# Nanobody mutants against a Toprim domain protein

The target is a Toprim domain-containing protein from Trebonia kvetii.

Target sequence: MPTRIYNPMAFEAAEKLGYIGISEGEFDAVILTTECGIPTVGVPGVDTWAKHKEWRLLFDGFESVLIFRDQDEPGLKLAQRIMSDVNNARVVNLPGKDPNETFLKHGREAIRHAAGL

Starting nanobody, numbered sequentially along the chain: QVQLQESGGGLVQAGGSLRLSCAASGSIFSINNDGWYRQAPGKEREFVAAIGGGGTAAYADSVKGRFTISRDNAKNTVYLQMNSLKPEDTAVYYCAVDRTGGAPKAYWGQGTQVTVSS

A model of the two together, with the target as the first chain:
Amino acid sequence: MPTRIYNPMAFEAAEKLGYIGISEGEFDAVILTTECGIPTVGVPGVDTWAKHKEWRLLFDGFESVLIFRDQDEPGLKLAQRIMSDVNNARVVNLPGKDPNETFLKHGREAIRHAAGL
Amino acid sequence: QVQLQESGGGLVQAGGSLRLSCAASGSIFSINNDGWYRQAPGKEREFVAAIGGGGTAAYADSVKGRFTISRDNAKNTVYLQMNSLKPEDTAVYYCAVDRTGGAPKAYWGQGTQVTVSS
């Protein structure tokens, strides 16, 4: 199977808003998109991101690129690599460990506030 | 449906220049990962250059400094200026639009032949 970005339909919605989220997987991308109103795509990890140098251009032209990283070493490495490759990318500091936990405990507005929305 | 039409290929001597054009028709989003790929006989298709919605360009190492990608959004057209051409640049050049990182919605042109004689 070809390697791909998860939840790619979020690109269309994000284009209209001028911001887009990135998560390290499809589950958080879908939660952010459907429950939090933050169009978000998932990337499969730092090694795959690094091999697909053209993927960084998918995020070119957005006013903000919001990274919802996993709270582990691979998640940190991916976030650092994305920030070095993509202008205007930054990590969102959530009150929970991930978007799903933050949504369940604190609601969508907590995530949106943390993202500066 | 989306159609991409490449033009500007041909035969050129080493050291020469060509400018490829890719005109898009139909309802496409030509703002992300508009790019050029090439395929030499017996080889896999390889990335050459791409331009993002904000105008940021990326290039394969083999073409950096010699090729320049640009886009005219008003004409829905992407250009590849190829300077200092070498025989190893000989290939069929394809334009593509890919907003999904290789998902099935990527669209490709028919290709244009570039042949660089020594």
């Amino acid at each position: 199977m070809p390697t791909r970005i998860y939840n790619p339909m979020a690109f269309e919605a994000a284009e209209k808003l001028g911001y887009i989220g990135i998560s390290e997987g499809e589950f958080d991308a879908v939660i952010l998109t459907t429950e939090c109103g933050i169009p978000t795509v998932g990337v499969p990890g730092v090694d795959t991101w690094a091999k697909h140098k053209e993927w960084r251009l998918l995020f070119d032209g957005f006013e903000s690129v919001l990274i919802f990283r996993d709270q582990d070493e691979p998640g940190l490495k991916l976030a650092q690599r994305i920030m070095s490759d993509v202008n205007n990318a930054r990590v969102v500091n959530l009150p929970g460990k991930d978007p799903n936990e933050t949504f369940l405990k604190h609601g969508r507005e907590a995530i949106r506030h943390a993202a500066g929305l | 449906q989306v159609q991409l039409q490449e033009s500007g290929g041909g035969l050129v001597q080493a050291g020469g220049s060509l400018r490829l054009s890719c005109a898009a028709s139909g309802s496409i989003f030509s703002i992300n990962n508009d790019g050029w790929y090439r395929q030499a006989p017996g080889k896999e298709r390889e990335f050459v250059a791409a331009i993002g919605g904000g105008g940021t360009a990326a290039y394969a190492d083999s073409v950096k400094g010699r090729f320049t990608i640009s886009r005219d959004n008003a004409k829905n057209t992407v250009y590849l200026q190829m300077n200092s051409l070498k025989p190893e640049d000989t290939a069929v050049y394809y334009c593509a639009v890919d907003r999904t990182g290789g998902a099935p919605k990527a669209y490709w042109g028919q290709g244009t032949q570039v042949t660089v004689s020594s």

None of these binders has been made or tested, so all structures and binding effects are computed predictions.

## Mutant 1

How does Asn32Asp/Gly52Arg/Thr56Ile/Ala58Val bind compared with the starting nanobody, the initial baseline?

Prediction: It binds more weakly. The replacements add an acid to CDR1, and a positive charge and two branched hydrophobic side chains to CDR2. Neither design can be placed reliably on the target, so contacts cannot explain the decline.

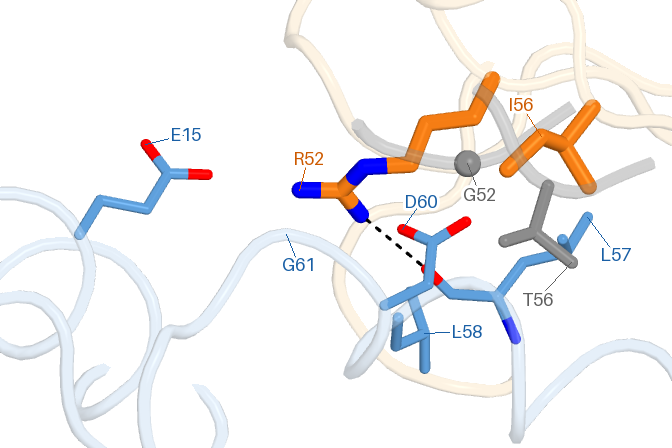
Gly52Arg and Thr56Ile with target Glu15, Leu57, Leu58 and Asp60, showing old side chains in gray, new ones in orange and target residues in blue. Here and below, any dashes link polar atoms that lie close in one sampled model; the text goes by what most predictions agree on, which may be fewer bonds.

## Mutant 2

Is binding preserved in Arg99Lys?

Prediction: No, it is reduced. This CDR3 replacement keeps the positive charge but trades a guanidinium group for an amine. With both binding modes uncertain, the cause is unclear.

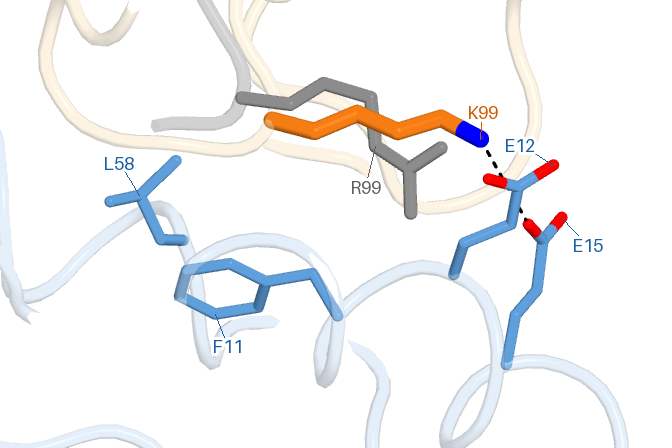
Arg99Lys with target Phe11, Glu12, Glu15 and Leu58.

## Mutant 3

How should Gly54Asp/Thr56Ile/Thr100Arg rank against the baseline?

Prediction: Below it. CDR2 gains an acid and a hydrophobic side chain, and CDR3 gains a positive charge. There is still no dependable interface to interpret, and the starting nanobody remains the baseline.

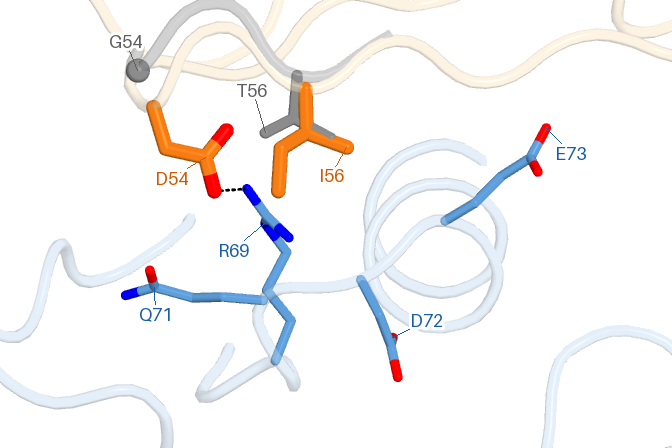
Thr56Ile and Gly54Asp with target Arg69, Gln71, Asp72 and Glu73, the old binder overlaid on the new pose.

## Mutant 4

How does Gly54Ser/Thr56Ile/Ala58Val/Ala103Gly bind compared with the baseline?

Prediction: It binds more tightly and becomes the new baseline. A defined interface appears. In CDR2, Ser54 hydrogen-bonds to target Asp60, while Ile56 and Val58 rest against target Leu57. Gly103 in CDR3 makes no lasting contact.

A hydroxyl suits a carboxylate, and branched hydrocarbons suit leucine. Yet Ile56 and Val58 also occur in mutant 1, so any benefit seems to depend on the accompanying replacements, and the gain belongs to the set.

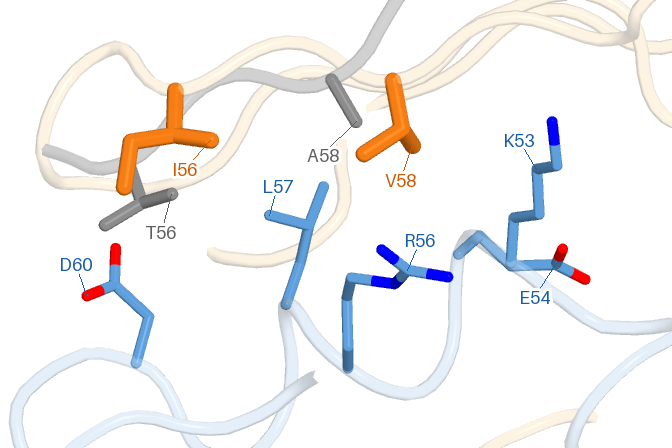
Thr56Ile and Ala58Val with target Lys53, Glu54, Arg56, Leu57 and Asp60.

## Mutant 5

Is binding preserved in Gly52Leu/Asp98Phe/Thr100Arg?

Prediction: No, it is greatly reduced. In the baseline, binder Gly52 grazes target Leu57 and Asp60, Asp98 grazes target Leu58, and Thr100 lies against target Pro8. The mutant has no reliable placement. Leucine may crowd CDR2, or arginine may suit the nonpolar Pro8 contact poorly, but the effects cannot be separated.

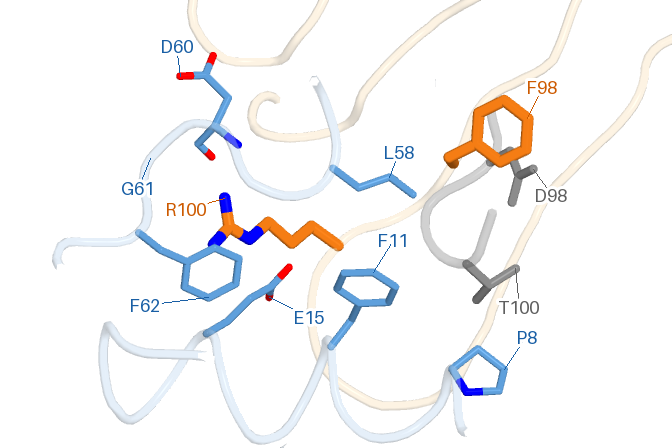
Thr100Arg and Asp98Phe overlaid on the baseline pose, with target Pro8, Phe11, Leu58 and Phe62.

## Mutant 6

Where does Asn32Asp/Ala50Asp/Thr100Ala rank against the baseline?

Prediction: Far below it, with no clear binding mode. Before the change, binder Asn32 has no steady partner, Ala50 lightly contacts target Glu54 and Leu57, and Thr100 meets target Pro8. An acid at position 50 could repel target Glu54, and alanine at 100 offers less packing surface.

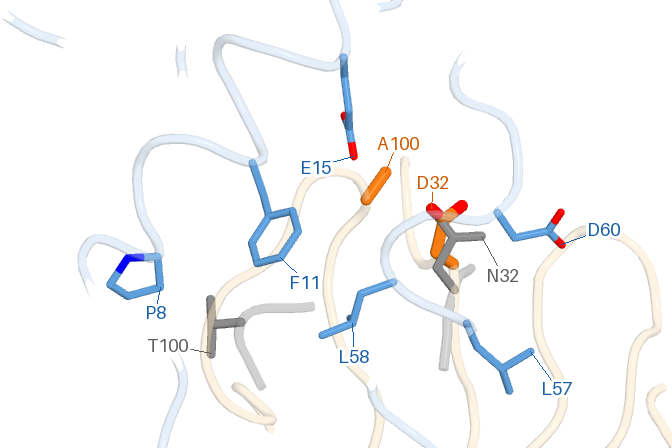
Thr100Ala and Asn32Asp overlaid on the baseline pose, with target Pro8, Phe11, Glu15 and Leu58.

## Mutant 7

How does Ile51Met/Gly53Ile/Ile56Trp/Gly101Ile bind compared with the baseline?

Prediction: It binds more weakly, and its position becomes uncertain. Baseline Ile56 packs against target Leu57, Ile51 and Gly53 skim target Leu57 and Asp60 respectively, and Gly101 shares a backbone-to-backbone hydrogen bond with target Ile5. Swapping two glycines for isoleucine may restrict the loop shapes these contacts need, and tryptophan adds further bulk.

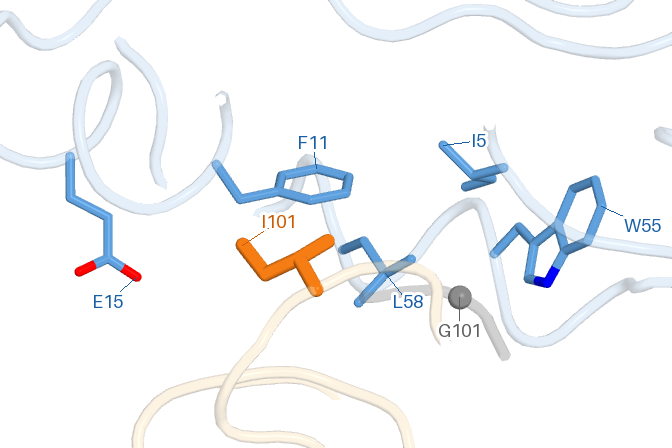
Gly101Ile overlaid on the baseline pose, with target Ile5, Phe11, Trp55 and Leu58.

## Mutant 8

Is binding preserved in Ser30Met/Gly52Ala/Tyr59Val?

Prediction: Yes, it is essentially preserved. Binder Ala52 packs against target Leu57 and Asp60, which glycine only brushes. Val59 forms a backbone hydrogen bond to target Lys53, where tyrosine makes marginal contact, and position 30 has no steady partner either way. The added contacts bring no clear net benefit, so the replacements are not kept.

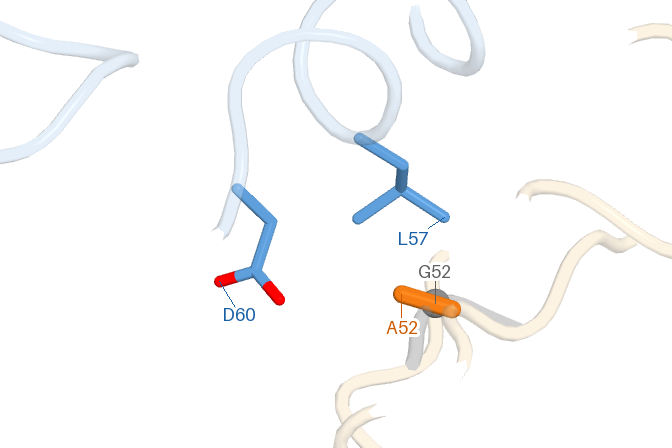
Gly52Ala with target Leu57 and Asp60.

## Mutant 9

How should Asn33Val/Asp98Phe/Thr100Phe rank against the baseline?

Prediction: Above it, and all three replacements carry forward. In CDR1, Asn33 lies against target Glu54 and Leu58, whereas Val33 covers Leu57 and Leu58. In CDR3, Phe98 turns a glancing contact with target Leu58 into packing against Met1, Pro2 and Leu58. Binder position 100 leaves target Pro8 for Phe11 and Leu58.

The nanobody also shifts, adding a hydrogen bond from Ser30 to target Glu15 and bringing Val58 against target Glu54 and Pro104 against target Pro8. Covering a hydrophobic patch with nonpolar side chains plausibly explains the joint gain.

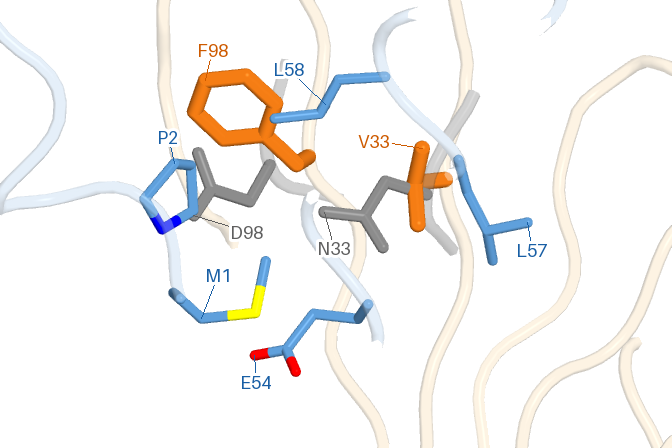
Asn33Val and Asp98Phe with target Met1, Pro2, Glu54, Leu57 and Leu58.

## Mutant 10

How does Ser30Trp/Val33Asn/Ile51Pro/Gly103Ser bind compared with the baseline?

Prediction: It binds much more weakly and cannot be placed with confidence. The replacements remove the Ser30 hydroxyl near target Glu15 and return a polar amide to the position facing target Leu57 and Leu58. Binder Ile51 only grazes target Leu57, as Gly103 does target Met9 and Glu12, but proline and serine could alter the backbone there.

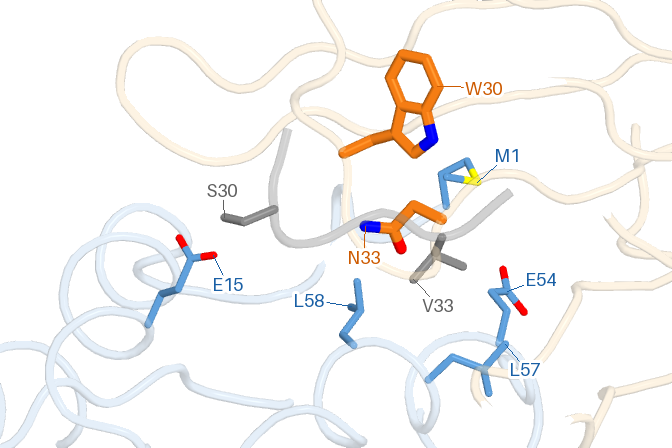
Val33Asn and Ser30Trp overlaid on the baseline pose, with target Glu15, Glu54, Leu57 and Leu58.

## Mutant 11

Does Gly52Phe/Ser54Pro/Pro104Ile preserve binding?

Prediction: No, binding falls sharply, and no trustworthy pose remains. Proline cannot donate the hydrogen bond that binder Ser54 makes to target Asp60, and phenylalanine may not fit where Gly52 skims target Leu57 and Asp60. Isoleucine also replaces the proline resting on target Pro8 and Met9. Any of these could contribute.

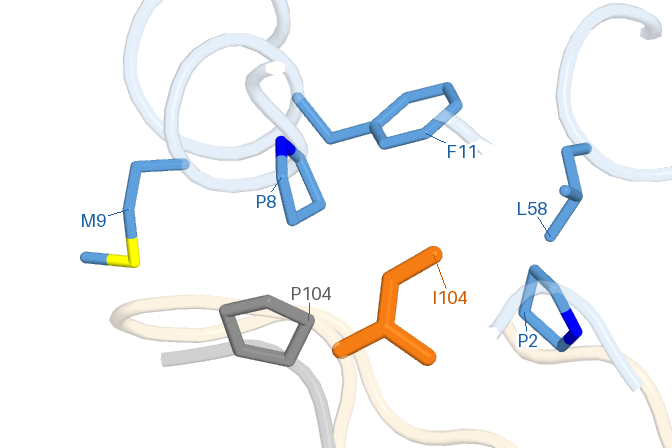
Pro104Ile overlaid on the baseline pose, with target Pro2, Pro8, Met9 and Phe11.

## Mutant 12

Where does Val33Asp/Gly52Ser/Phe100Ser rank against the baseline?

Prediction: Far below it, without a defined interface. Baseline Val33 covers target Leu57 and Leu58, and Phe100 covers target Phe11 and Leu58. A charge is costly to bury and serine cannot fill a ring's space, so lost hydrophobic packing is a likely cause. The effect of Ser52, where glycine lightly meets target Leu57 and Asp60, is unresolved.

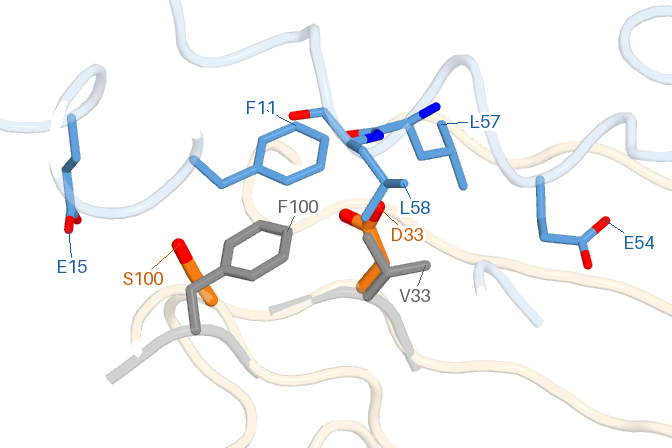
Phe100Ser and Val33Asp overlaid on the baseline pose, with target Phe11, Glu54, Leu57 and Leu58.

## Mutant 13

How does Ala50Pro/Ser54Thr/Phe98Val/Pro104Tyr bind compared with the baseline?

Prediction: It binds far more weakly, in an uncertain orientation. Valine has less reach than binder Phe98, which spans target Met1, Pro2 and Leu58, while tyrosine is much larger than the proline beside target Pro8 and Met9. Binder Pro50 may distort the strand near target Glu54 and Leu57. Thr54 keeps a hydroxyl for target Asp60, so its part in the loss is especially unclear.

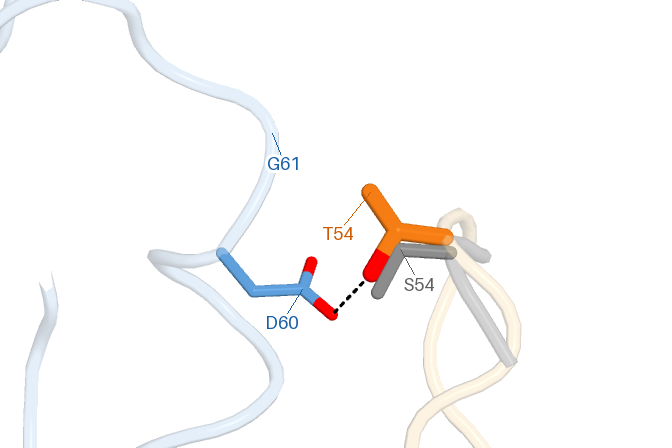
Ser54Thr with target Asp60 and Gly61.

## Mutant 14

Is binding preserved in Phe98Gln?

Prediction: No, it is reduced. Glutamine keeps the contact with target Leu58 but loses Met1 and Pro2, and binder Pro104 no longer packs against target Met9. This single replacement suggests that the nonpolar patch favors a broad ring over a flexible amide.

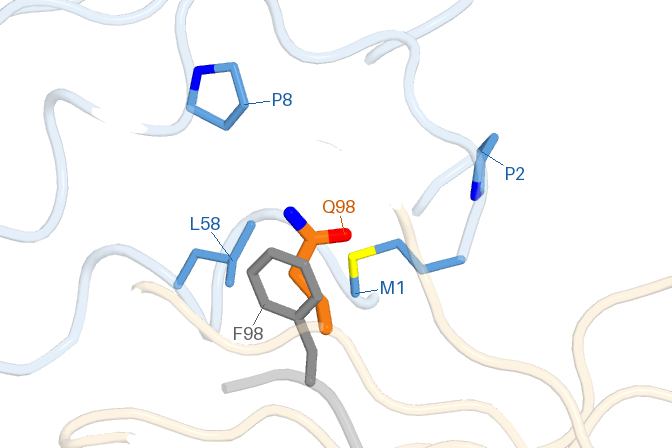
Phe98Gln with target Met1, Pro2, Pro8 and Leu58.

## Mutant 15

How should Pro104Ser rank against the baseline?

Prediction: Far above it, making this the new baseline. Where proline rests on target Pro8 and Met9, serine hydrogen-bonds to the backbone of target Pro8 and Glu12. Binder Phe98 now also reaches target Phe11, and Phe100 adds target Glu15 and Phe62, although Ser30 loses its bond to Glu15.

Serine supplies hydrogen-bond donors that proline lacks, and its freer backbone may let CDR3 seat both rings more fully.

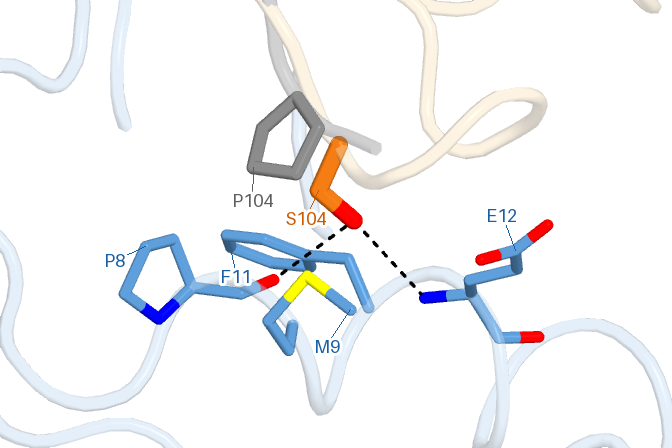
Pro104Ser with target Pro8, Met9, Phe11 and Glu12.

## Mutant 16

How does Ile51Leu/Ile56Tyr/Phe98Ile/Phe100Leu bind compared with the baseline?

Prediction: It binds much more weakly. Binder positions 51 and 56 meet target Leu57 much as before. Ile98, however, retains only target Leu58, and Leu100 only target Phe11. Binder Tyr37 also loses its hydrogen bond to the target Met1 backbone, Ala96 its packing against Met1, and Val58 its packing against target Glu54.

The losses suggest that smaller aliphatic side chains cannot stand in for the two rings, though no replacement is isolated here.

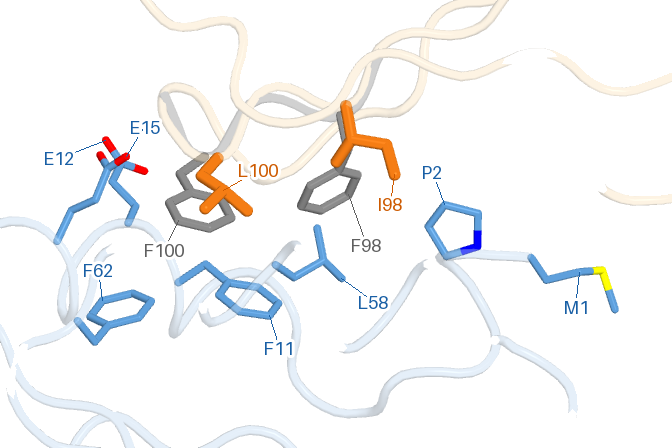
Phe100Leu and Phe98Ile with target Met1, Pro2, Phe11, Glu15, Leu58 and Phe62.

## Which design ranks highest?

Mutant 15 is predicted to bind far better than the starting nanobody, with a confidently modelled interface. It carries Asn33Val/Gly54Ser/Thr56Ile/Ala58Val/Asp98Phe/Thr100Phe/Ala103Gly/Pro104Ser.

Final sequence: QVQLQESGGGLVQAGGSLRLSCAASGSIFSINVDGWYRQAPGKEREFVAAIGGSGIAVYADSVKGRFTISRDNAKNTVYLQMNSLKPEDTAVYYCAVFRFGGGSKAYWGQGTQVTVSS

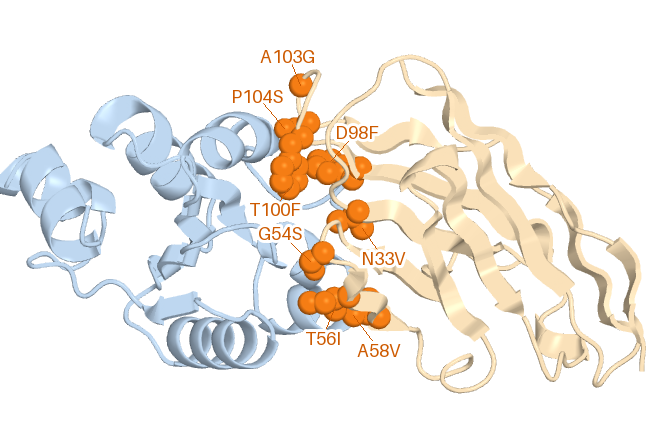
The final complex, with the target pale blue, the binder pale orange and side chains that differ from the start as orange spheres.

## What does this target want from a binder?

The predictions favor a hydrophobic center bordered by hydrogen bonds. Phenylalanines at binder positions 98 and 100 cover target Met1, Pro2, Phe11, Leu58 and Phe62, while branched nonpolar side chains at 33, 56 and 58 surround target Leu57. Small hydroxyl side chains suit position 54, facing target Asp60, and position 104, facing the backbone of target Pro8 and Glu12. Single replacements support Phe98 and Ser104; the other preferences are inferred from combinations.

Around this center, the model has binder Asn32 bonding to target Glu15, the Gly102 and Gly103 backbones to target Glu12, and the Tyr59 backbone to target Lys53. The framework contributes too: Tyr37 and Trp108 meet target Met1, Tyr37 and Phe47 meet target Glu54, and Asp61 forms a salt bridge with target Lys53.

The predictions disfavor proline at binder position 104, glutamine at 98, and combinations that shrink the two rings, make position 33 polar, put a large side chain at 52 or introduce proline into CDR2.